# Reading side-chain swaps in a minibinder for an ApaG domain

The target is an ApaG domain-containing protein from Flavobacteriales, and the sequence shown may be just one domain of it.

Target sequence: MMFSKITSNIRVSVIPEYDSKNSYPSENRYVFKYNITIENDGDFPIKVLKRKWLIFDVGFGYTEIIGDGIIGLTPEIRKGENFAYFSNVMLRSGVGNMSGKYLVKNMDTQENFEIDIPKFNLLSEVLSN

The binder is a 90-residue minibinder.

Starting design: MNAFEFLYEIFKEPFKKFGFSEEELLKFLEEDINLPDFYTLEENEANKKYIENTTEFIIEEGSKMKTKEEKIKFFKIVKKAAIEYMKRNQ

Modelled complex:
């Protein structure tokens, strides 16, 4: 299932999936892979500088992650282009969600602004069966 | 609030929305609460937000399930997770 949100003509799309190969339910370790696409339908190039994640684990509450770039990069996304990547997350209860923001730079003006990452729910296939 | 009250706040709206009776809700809440009687959860802003977010999660995911039986299996998973949250927030 794909989740999508637009901020300032920049679309962030997320496709999460349960990663059974790296999960250990008997140890309360439920891993999910999520694929993200950032599409720049705006009028200027952007550079992704930072990410902020809010991770909600129903059994363990909230965790906030703030980091530089994404997957070790600060990609520049030109007008009409996109950038895609994947990463993973572990929920100890196997149920919850993620949401967040990217801090980006308008490369024409050098001004920074935030774009939203849509909230996406996570439910382990092992639990839902 | 105690464990029963906590779970009631989480599940009352989902049960109503999906057409379960109050009797079905109370029976569901009484099952498998395995916490010491002294376990309580403070009624603060963080825990209120937790309850709201968990309730929203239940409604969103429960709406994708076709039968009441499937919903109840799902609710039991969330109840177990919510009990773990309570244990860890003592």
């Amino acid at each position: 299932m794909m989740f999508s949100k637009i901020t300032s003509n920049i679309r962030v799309s997320v496709i999460p999936e349960y990663d059974s190969k790296n999960s250990y339910p008997s140890e309360n370790r439920y891993v999910f892979k999520y694929n993200i696409t950032i599409e720049n339908d705006g009028d200027f190039p952007i550079k992704v500088l930072k990410r902020k994640w809010l991770i909600f684990d129903v059994g363990f509450g909230y965790t906030e992650i703030i980091g530089d770039g994404i997957i070790g990069l600060t990609p520049e996304i030109r007008k009409g282009e996109n950038f895609a990547y994947f990463s993973n997350v572990m929920l100890r209860s196997g149920v919850g969600n993620m949401s967040g923001k990217y801090l980006v730079k308008n490369m024409d003006t050098q001004e920074n602004f935030e774009i939203d990452i849509p909230k996406f729910n996570l439910l382990s296939e092992v639990l839902s069966n | 609030m105690n464990a029963f009250e906590f779970l009631y706040e989480i599940f009352k709206e989902p049960f109503k929305k999906f057409g379960f009776s109050e009797e079905e809700l109370l029976k569901f809440l009484e099952e498998d609460i395995n916490l010491p009687d002294f376990y309580t959860l403070e009624e603060n802003e963080a825990n209120k937000k937790y309850i709201e977010n968990t309730t929203e999660f239940i409604i969103e995911e429960g709406s994708k399930m076709k039968t009441k039986e499937e919903k109840i299996k799902f609710f039991k998973i969330v109840k177990k997770a919510a009990i773990e949250y309570m244990k860890r927030n003592q």

The site on the target is made mostly of strands and loops. It includes F56, V58, G59, F60 and Y62, along with V95, G96 and a stretch from K119 to S128. The binder meets it with helices 3 and 4. All structures and binding outcomes here are computational predictions, not measurements.

## T54A

Problem: Binder T54, in helix 3, lightly brushes target F56 and V58. What does shortening it to alanine do?

Solution: The mutant ranks worse than the starting design. A54 grazes only target F56, although binder N53 and F57 gain contacts with target Y62 and V58, respectively. Threonine may fill a small space that alanine leaves open.

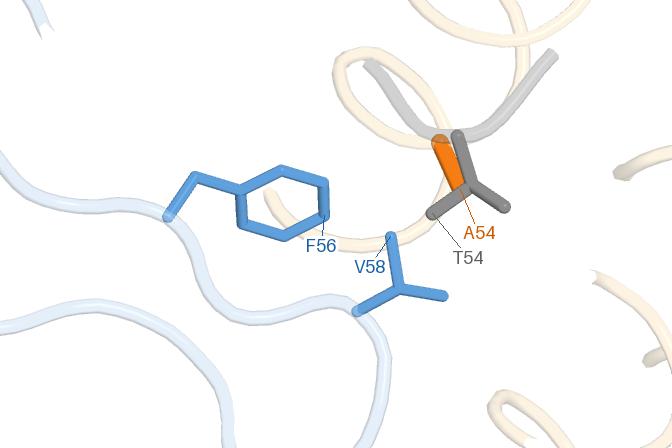
T54A beside target F56 and V58, with the old side chain gray, the new one orange and target residues blue. The close-ups each come from a single predicted structure, whose polar contacts are dashed; a bond that most other predictions lack is treated as absent in the text.

## Y50N

Problem: How does a small polar side chain fare in place of this helix 3 tyrosine?

Solution: Predicted affinity decreases sharply. Binder Y50 lies against target F56 and V58 and hydrogen-bonds to the V58 backbone, whereas the mutant cannot be placed reliably. Asparagine probably lacks the reach for either job.

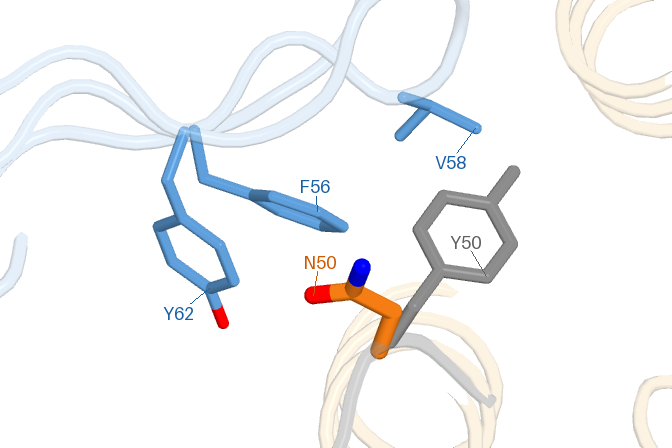
Y50N, overlaid on the earlier design's pose, with target F56, V58 and Y62.

## A81T

Problem: Binder A81, in helix 4, rests against target V58. What happens with threonine there?

Solution: The mutant is predicted to bind far worse, and its position on the target becomes uncertain. Threonine's branched side chain may crowd a spot suited to a methyl group.

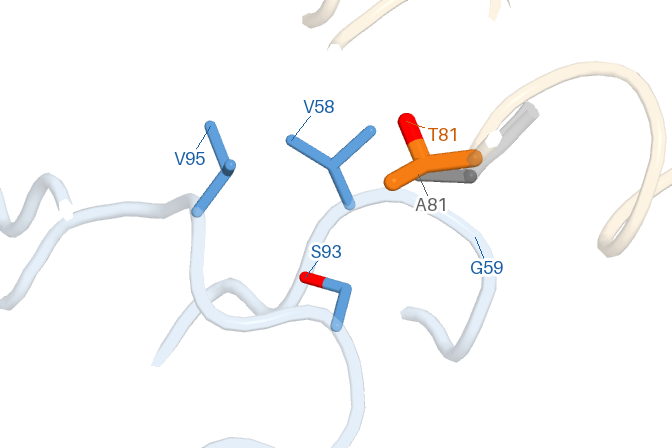
A81T with target V58, G59, S93 and V95.

## E84Q

Problem: What follows from neutralizing binder E84 in helix 4?

Solution: The ranking is about the same, so the swap is not kept. E84 leans on target F60, while Q84 only skims target N28, G59, F60 and S93. Binder N53 and F57 pick up contacts with target Y62 and V58, respectively. The charge seems to matter little.

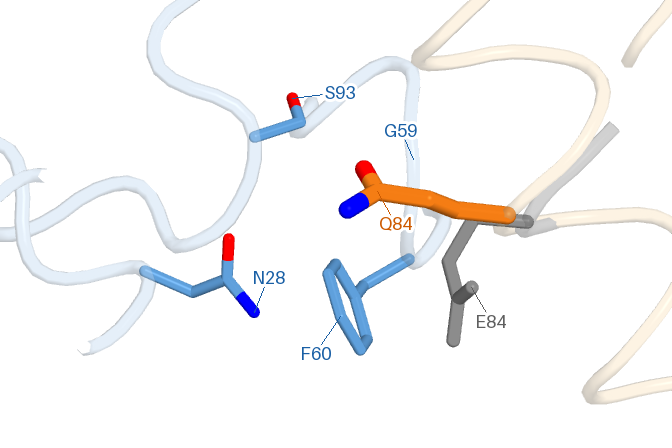
E84Q with target N28, G59, F60 and S93.

## A82K

Problem: Binder A82, in helix 4, just reaches target V58. How does lysine do here?

Solution: It underperforms by a wide margin in silico, with no dependable bound arrangement. A long, charged side chain may fit poorly beside the hydrophobic valine, or may disturb the binder's own helices.

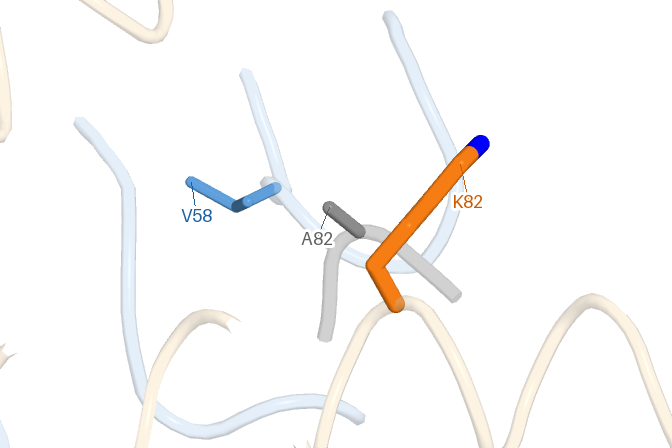
A82K, overlaid on the earlier design's pose, with target V58.

## F74L

Problem: What comes of trading this helix 4 aromatic ring for leucine?

Solution: Predicted affinity increases, and this mutant becomes the best design so far. Binder F74 presses against target L123, which L74 only brushes. Lighter contact does not itself explain the gain, though the smaller hydrophobic side chain might let the helix settle more comfortably.

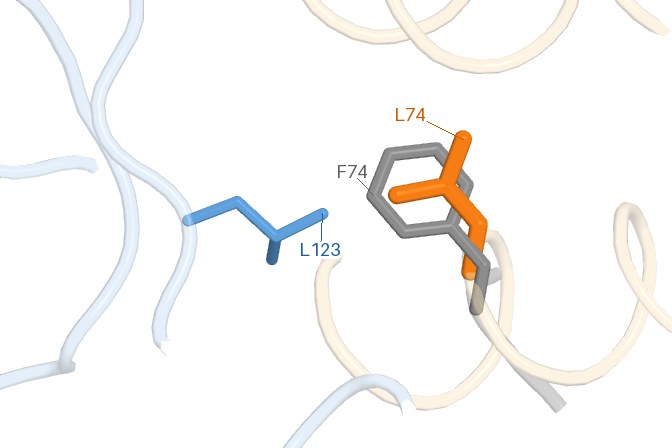
F74L beside target L123.

## E60W

Problem: With F74L carried forward, what does tryptophan do at binder position 60 in helix 3?

Solution: Predicted binding is essentially unchanged, and E60 stays. Glutamate forms a salt bridge with target K119 and a hydrogen bond with target N121, while tryptophan lies against target F3 instead. Binder N53 gains a hydrogen bond to target N97, and binder K49 loses contact with target Y62. These gains and losses may cancel.

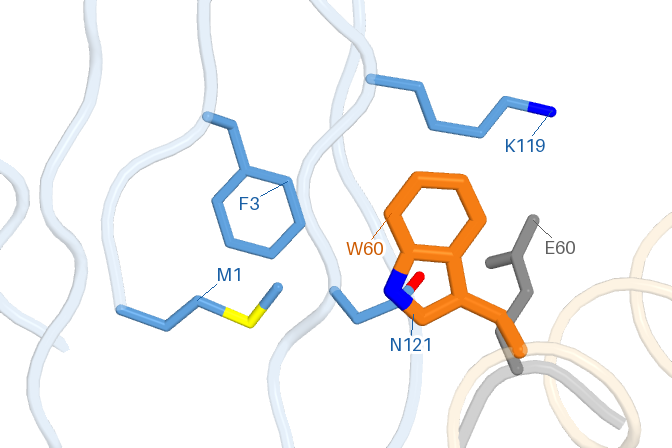
E60W with target M1, F3, K119 and N121.

## E56D

Problem: Binder E56, in helix 3, also forms a salt bridge with target K119. What if the acid is shorter?

Solution: The mutant ranks level with the best design so far and is set aside. D56 scarcely reaches the lysine, while binder N53 gains a hydrogen bond to target N97. This salt bridge appears dispensable, at least when the negative charge remains.

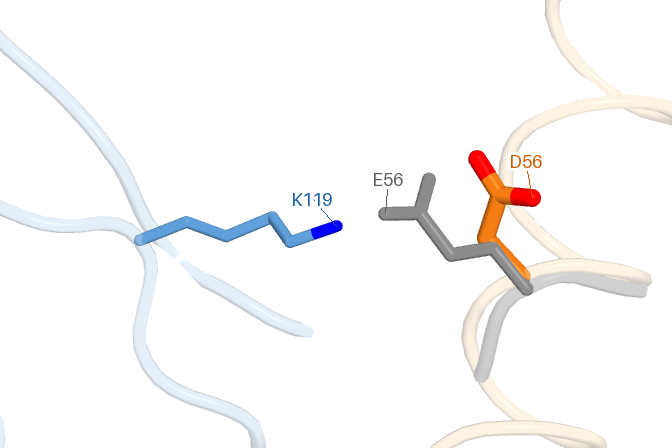
E56D beside target K119.

## E61R

Problem: What does reversing the charge of binder E61, in helix 3, do?

Solution: The mutant ranks far worse. E61 nestles against target N121 and hydrogen-bonds to it, whereas R61 contacts target L123. Binder I77 gains contact with target V95, but binder E60 loses its salt bridge to target K119, and binder E84 leaves target F60. Changes so widely spread suggest that the whole interface shifts.

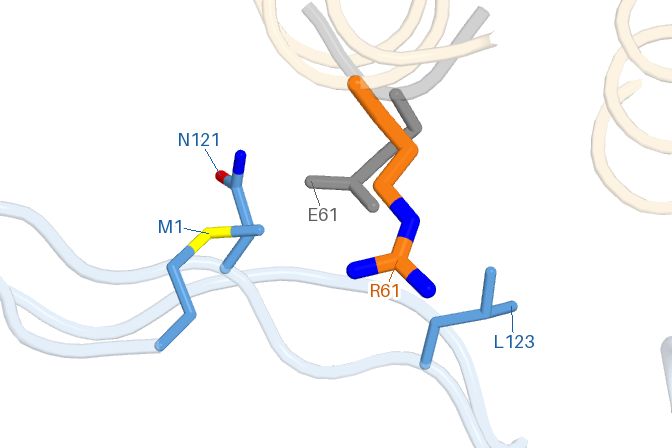
E61R with target M1, N121 and L123.

## E60R

Problem: How does arginine fare one position earlier in the binder?

Solution: Predicted affinity decreases. The salt bridge to target K119 and the hydrogen bond to target N121 give way to glancing contacts. Binder N53 bonds to target N97 and binder K73 meets target S128, without making up the difference. Since tryptophan gives up the same bonds at no net cost, the likely trouble is a positive charge near the lysine with no aromatic contact to compensate.

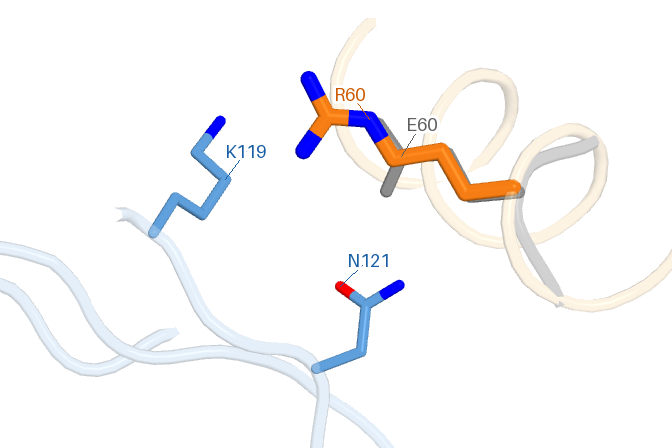
E60R with target K119 and N121.

## T54N

Problem: What happens when binder T54 becomes asparagine?

Solution: The mutant is predicted to bind much worse. Threonine's light contacts with target F56 and V58 are replaced by no trustworthy placement at all. Taken with T54A, this suggests that the spot favors threonine's compact, partly nonpolar shape over both a smaller side chain and a more polar one.

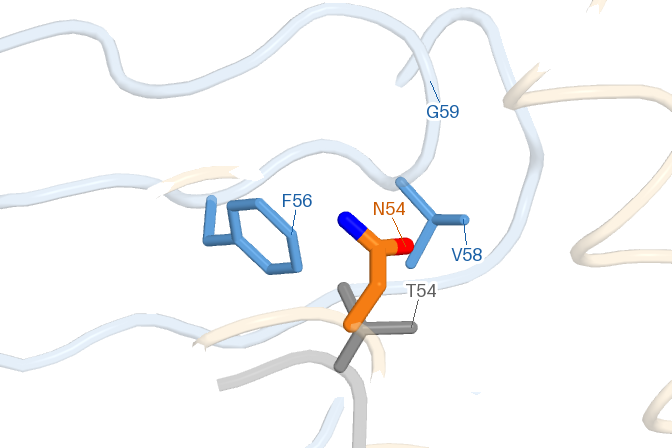
T54N with target F56, V58 and G59.

## R88N

Problem: Binder R88, in helix 4, lies against target F60 and near target R92. What does asparagine change?

Solution: The mutant outperforms the best design so far in silico and takes its place. N88 keeps the contact with target F60, adds a hydrogen bond to the backbone of target G59, and removes a positive charge from beside target R92. Relief of repulsion and the new bond may both contribute.

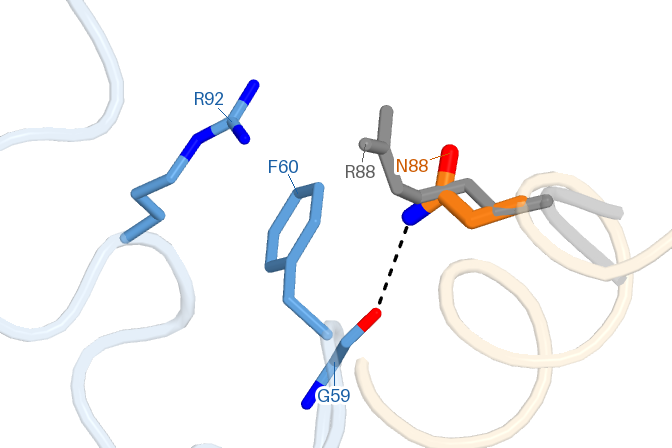
R88N with target G59, F60 and R92.

## A81V

Problem: In the design carrying F74L + R88N, how does valine do at binder position 81?

Solution: It ranks far worse. V81 keeps alanine's contact with target V58 and extends to target S93, while binder F57 gains contact with target V95. Valine is shaped like threonine but is nonpolar, so bulk is the likelier cause of both results.

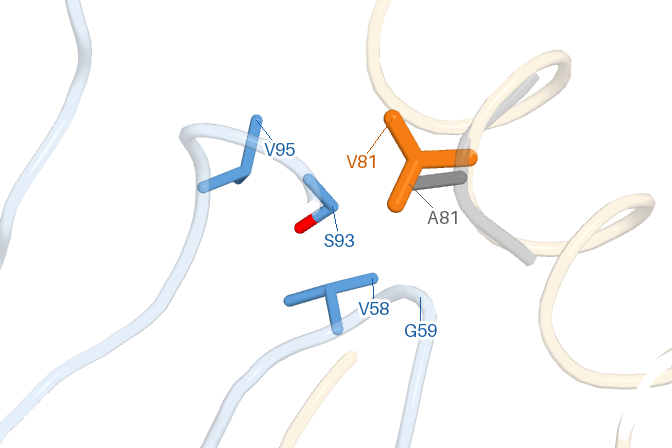
A81V with target V58, G59, S93 and V95.

## F57Y

Problem: What does adding a hydroxyl to binder F57, in helix 3, do?

Solution: Predicted affinity holds steady, and F57 is retained. Both rings lie against target G96 and N121. Tyrosine also reaches target V95 and hydrogen-bonds to the backbone of target L122, a bond that may only repay the cost of taking the hydroxyl out of water.

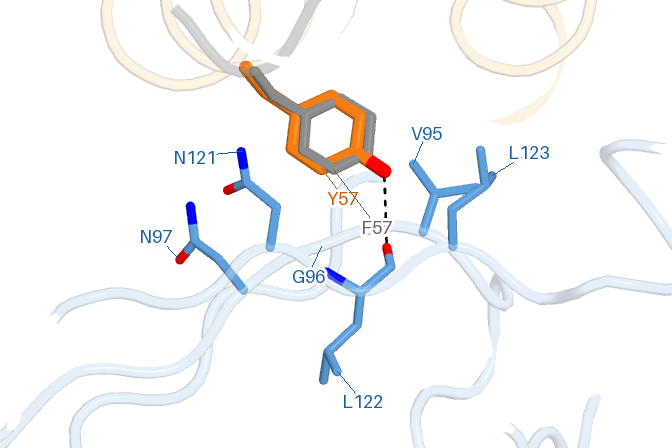
F57Y with target V95, G96, N97, N121, L122 and L123.

## Y50N with F74L + R88N in place

Problem: How does asparagine at binder position 50 behave in this newer design?

Solution: The mutant again underperforms severely in silico. Without the tyrosine against target F56 and V58, or its bond to the V58 backbone, no convincing complex emerges. The two retained swaps do not make up for the loss.

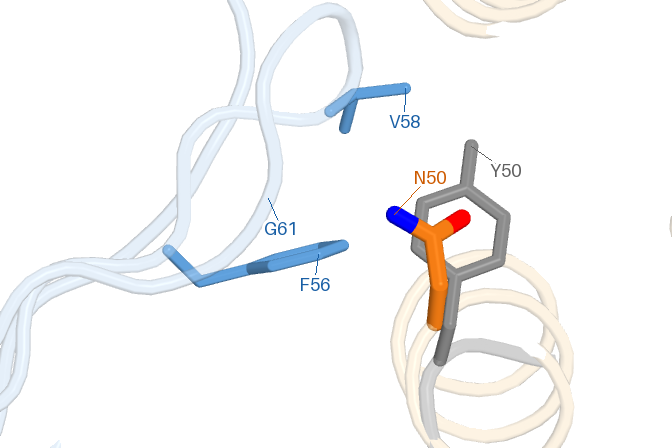
Y50N with target F56, V58 and G61.

## Y50F

Problem: What if binder Y50 keeps its ring and loses only its hydroxyl?

Solution: Predicted affinity falls steeply, and the binder's placement is again unreliable. Phenylalanine could in principle still cover target F56 and V58, but its side chain cannot hydrogen-bond to the V58 backbone. Together with Y50N, this points to a need for a hydroxyl held at the length of a tyrosine.

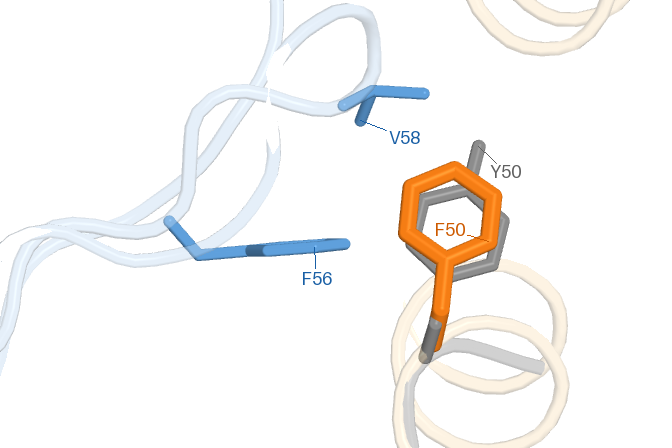
Y50F with target F56 and V58.

## A81F

Problem: How does an aromatic ring fare at binder position 81?

Solution: The mutant is predicted to bind far worse. Alanine contacts target V58, whereas F81 also spreads over target S93, V95 and L127, and binder F57 gains contact with target V95. A broader footprint need not be a better fit: all three larger side chains probably hinder the close approach of helix 4.

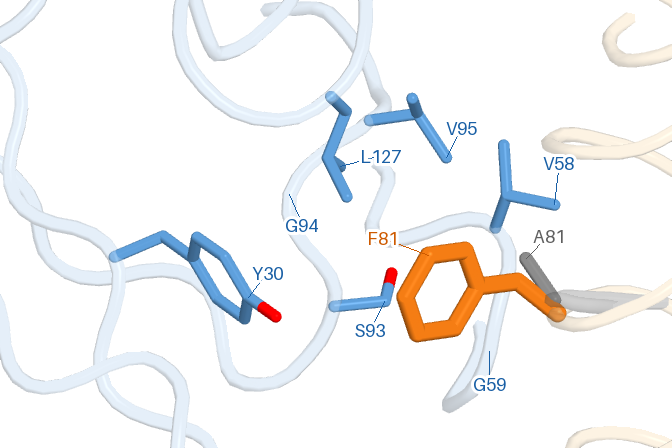
A81F with target Y30, V58, G59, S93, G94, V95 and L127.

## N53D

Problem: What comes of turning this helix 3 amide into an acid?

Solution: The mutant ranks better and becomes the best design so far. Like N53, binder D53 sits against target F56 and hydrogen-bonds to target Y62, though it no longer presses as closely on that tyrosine. A carboxylate may accept the hydrogen bond more strongly, but the contacts alone do not settle the reason.

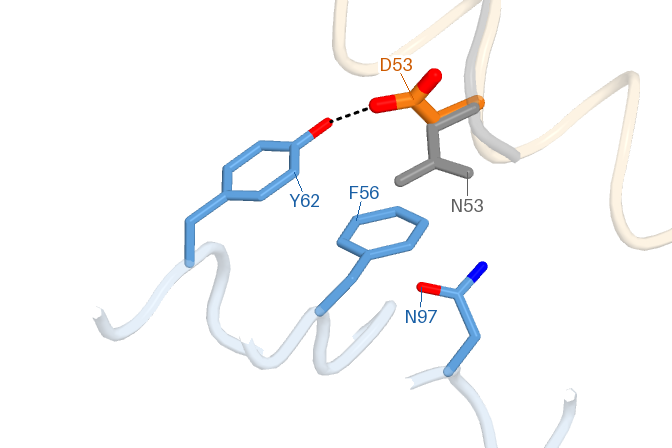
N53D with target F56, Y62 and N97.

## Q90A

Problem: With N53D carried forward too, what does alanine do in the binder's terminal loop?

Solution: The ranking hardly moves, and Q90 stays. Neither side chain makes lasting contact with the target. Binder N88 loses its hydrogen bond to the backbone of target G59, which hints that this bond contributes little.

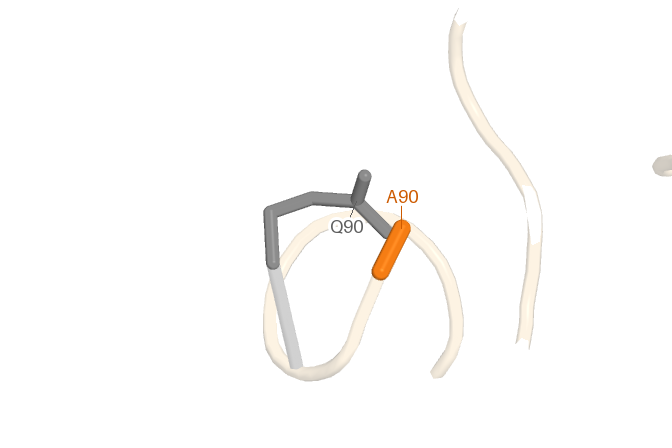
Q90A, with no target residue close enough to be drawn.

## The resulting design

The best design overall carries N53D + F74L + R88N. It is predicted to bind far better than the starting design, and its interface is modelled with confidence.

Final design: MNAFEFLYEIFKEPFKKFGFSEEELLKFLEEDINLPDFYTLEENEANKKYIEDTTEFIIEEGSKMKTKEEKIKLFKIVKKAAIEYMKNNQ

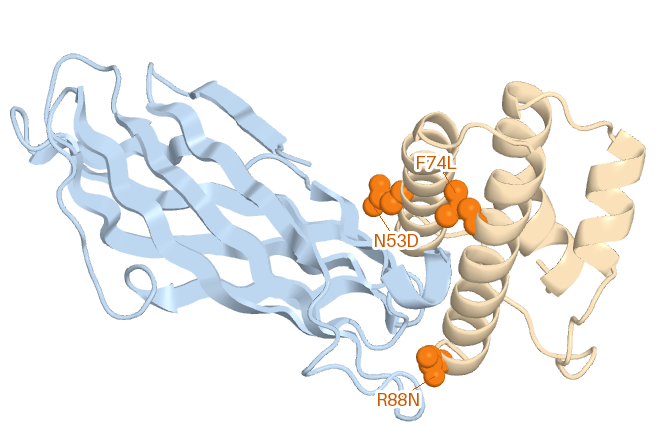
The whole final complex, with the target pale blue, the binder pale orange and the side chains that differ from the start as orange spheres.

## What this target wants from a binder

The predictions favor a close fit around target F56 and V58. That means tyrosine at binder position 50, with its hydroxyl bonded to the target backbone, threonine at 54, and alanine at 81 and 82. Beside them, aspartate is preferred to asparagine at binder position 53, facing target Y62.

Near target K119 and N121, the predictions favor glutamate at binder position 61 and accept either phenylalanine or tyrosine at 57. The salt bridges are more forgiving, since binder position 56 tolerates aspartate and position 60 tolerates tryptophan.

Along helix 4, leucine is favored over phenylalanine at binder position 74, and neutral asparagine over arginine at 88. Binder Y85 lies over target G59 and G61, and binder I77 meets target L123, L127 and S128, but neither is tested by a swap.

The changes to avoid, according to these predictions, are replacing binder Y50 or T54, adding bulk at 81, putting lysine at 82, and placing a positive charge at 60, 61 or 88. Extra contacts alone are no guarantee of better predicted binding.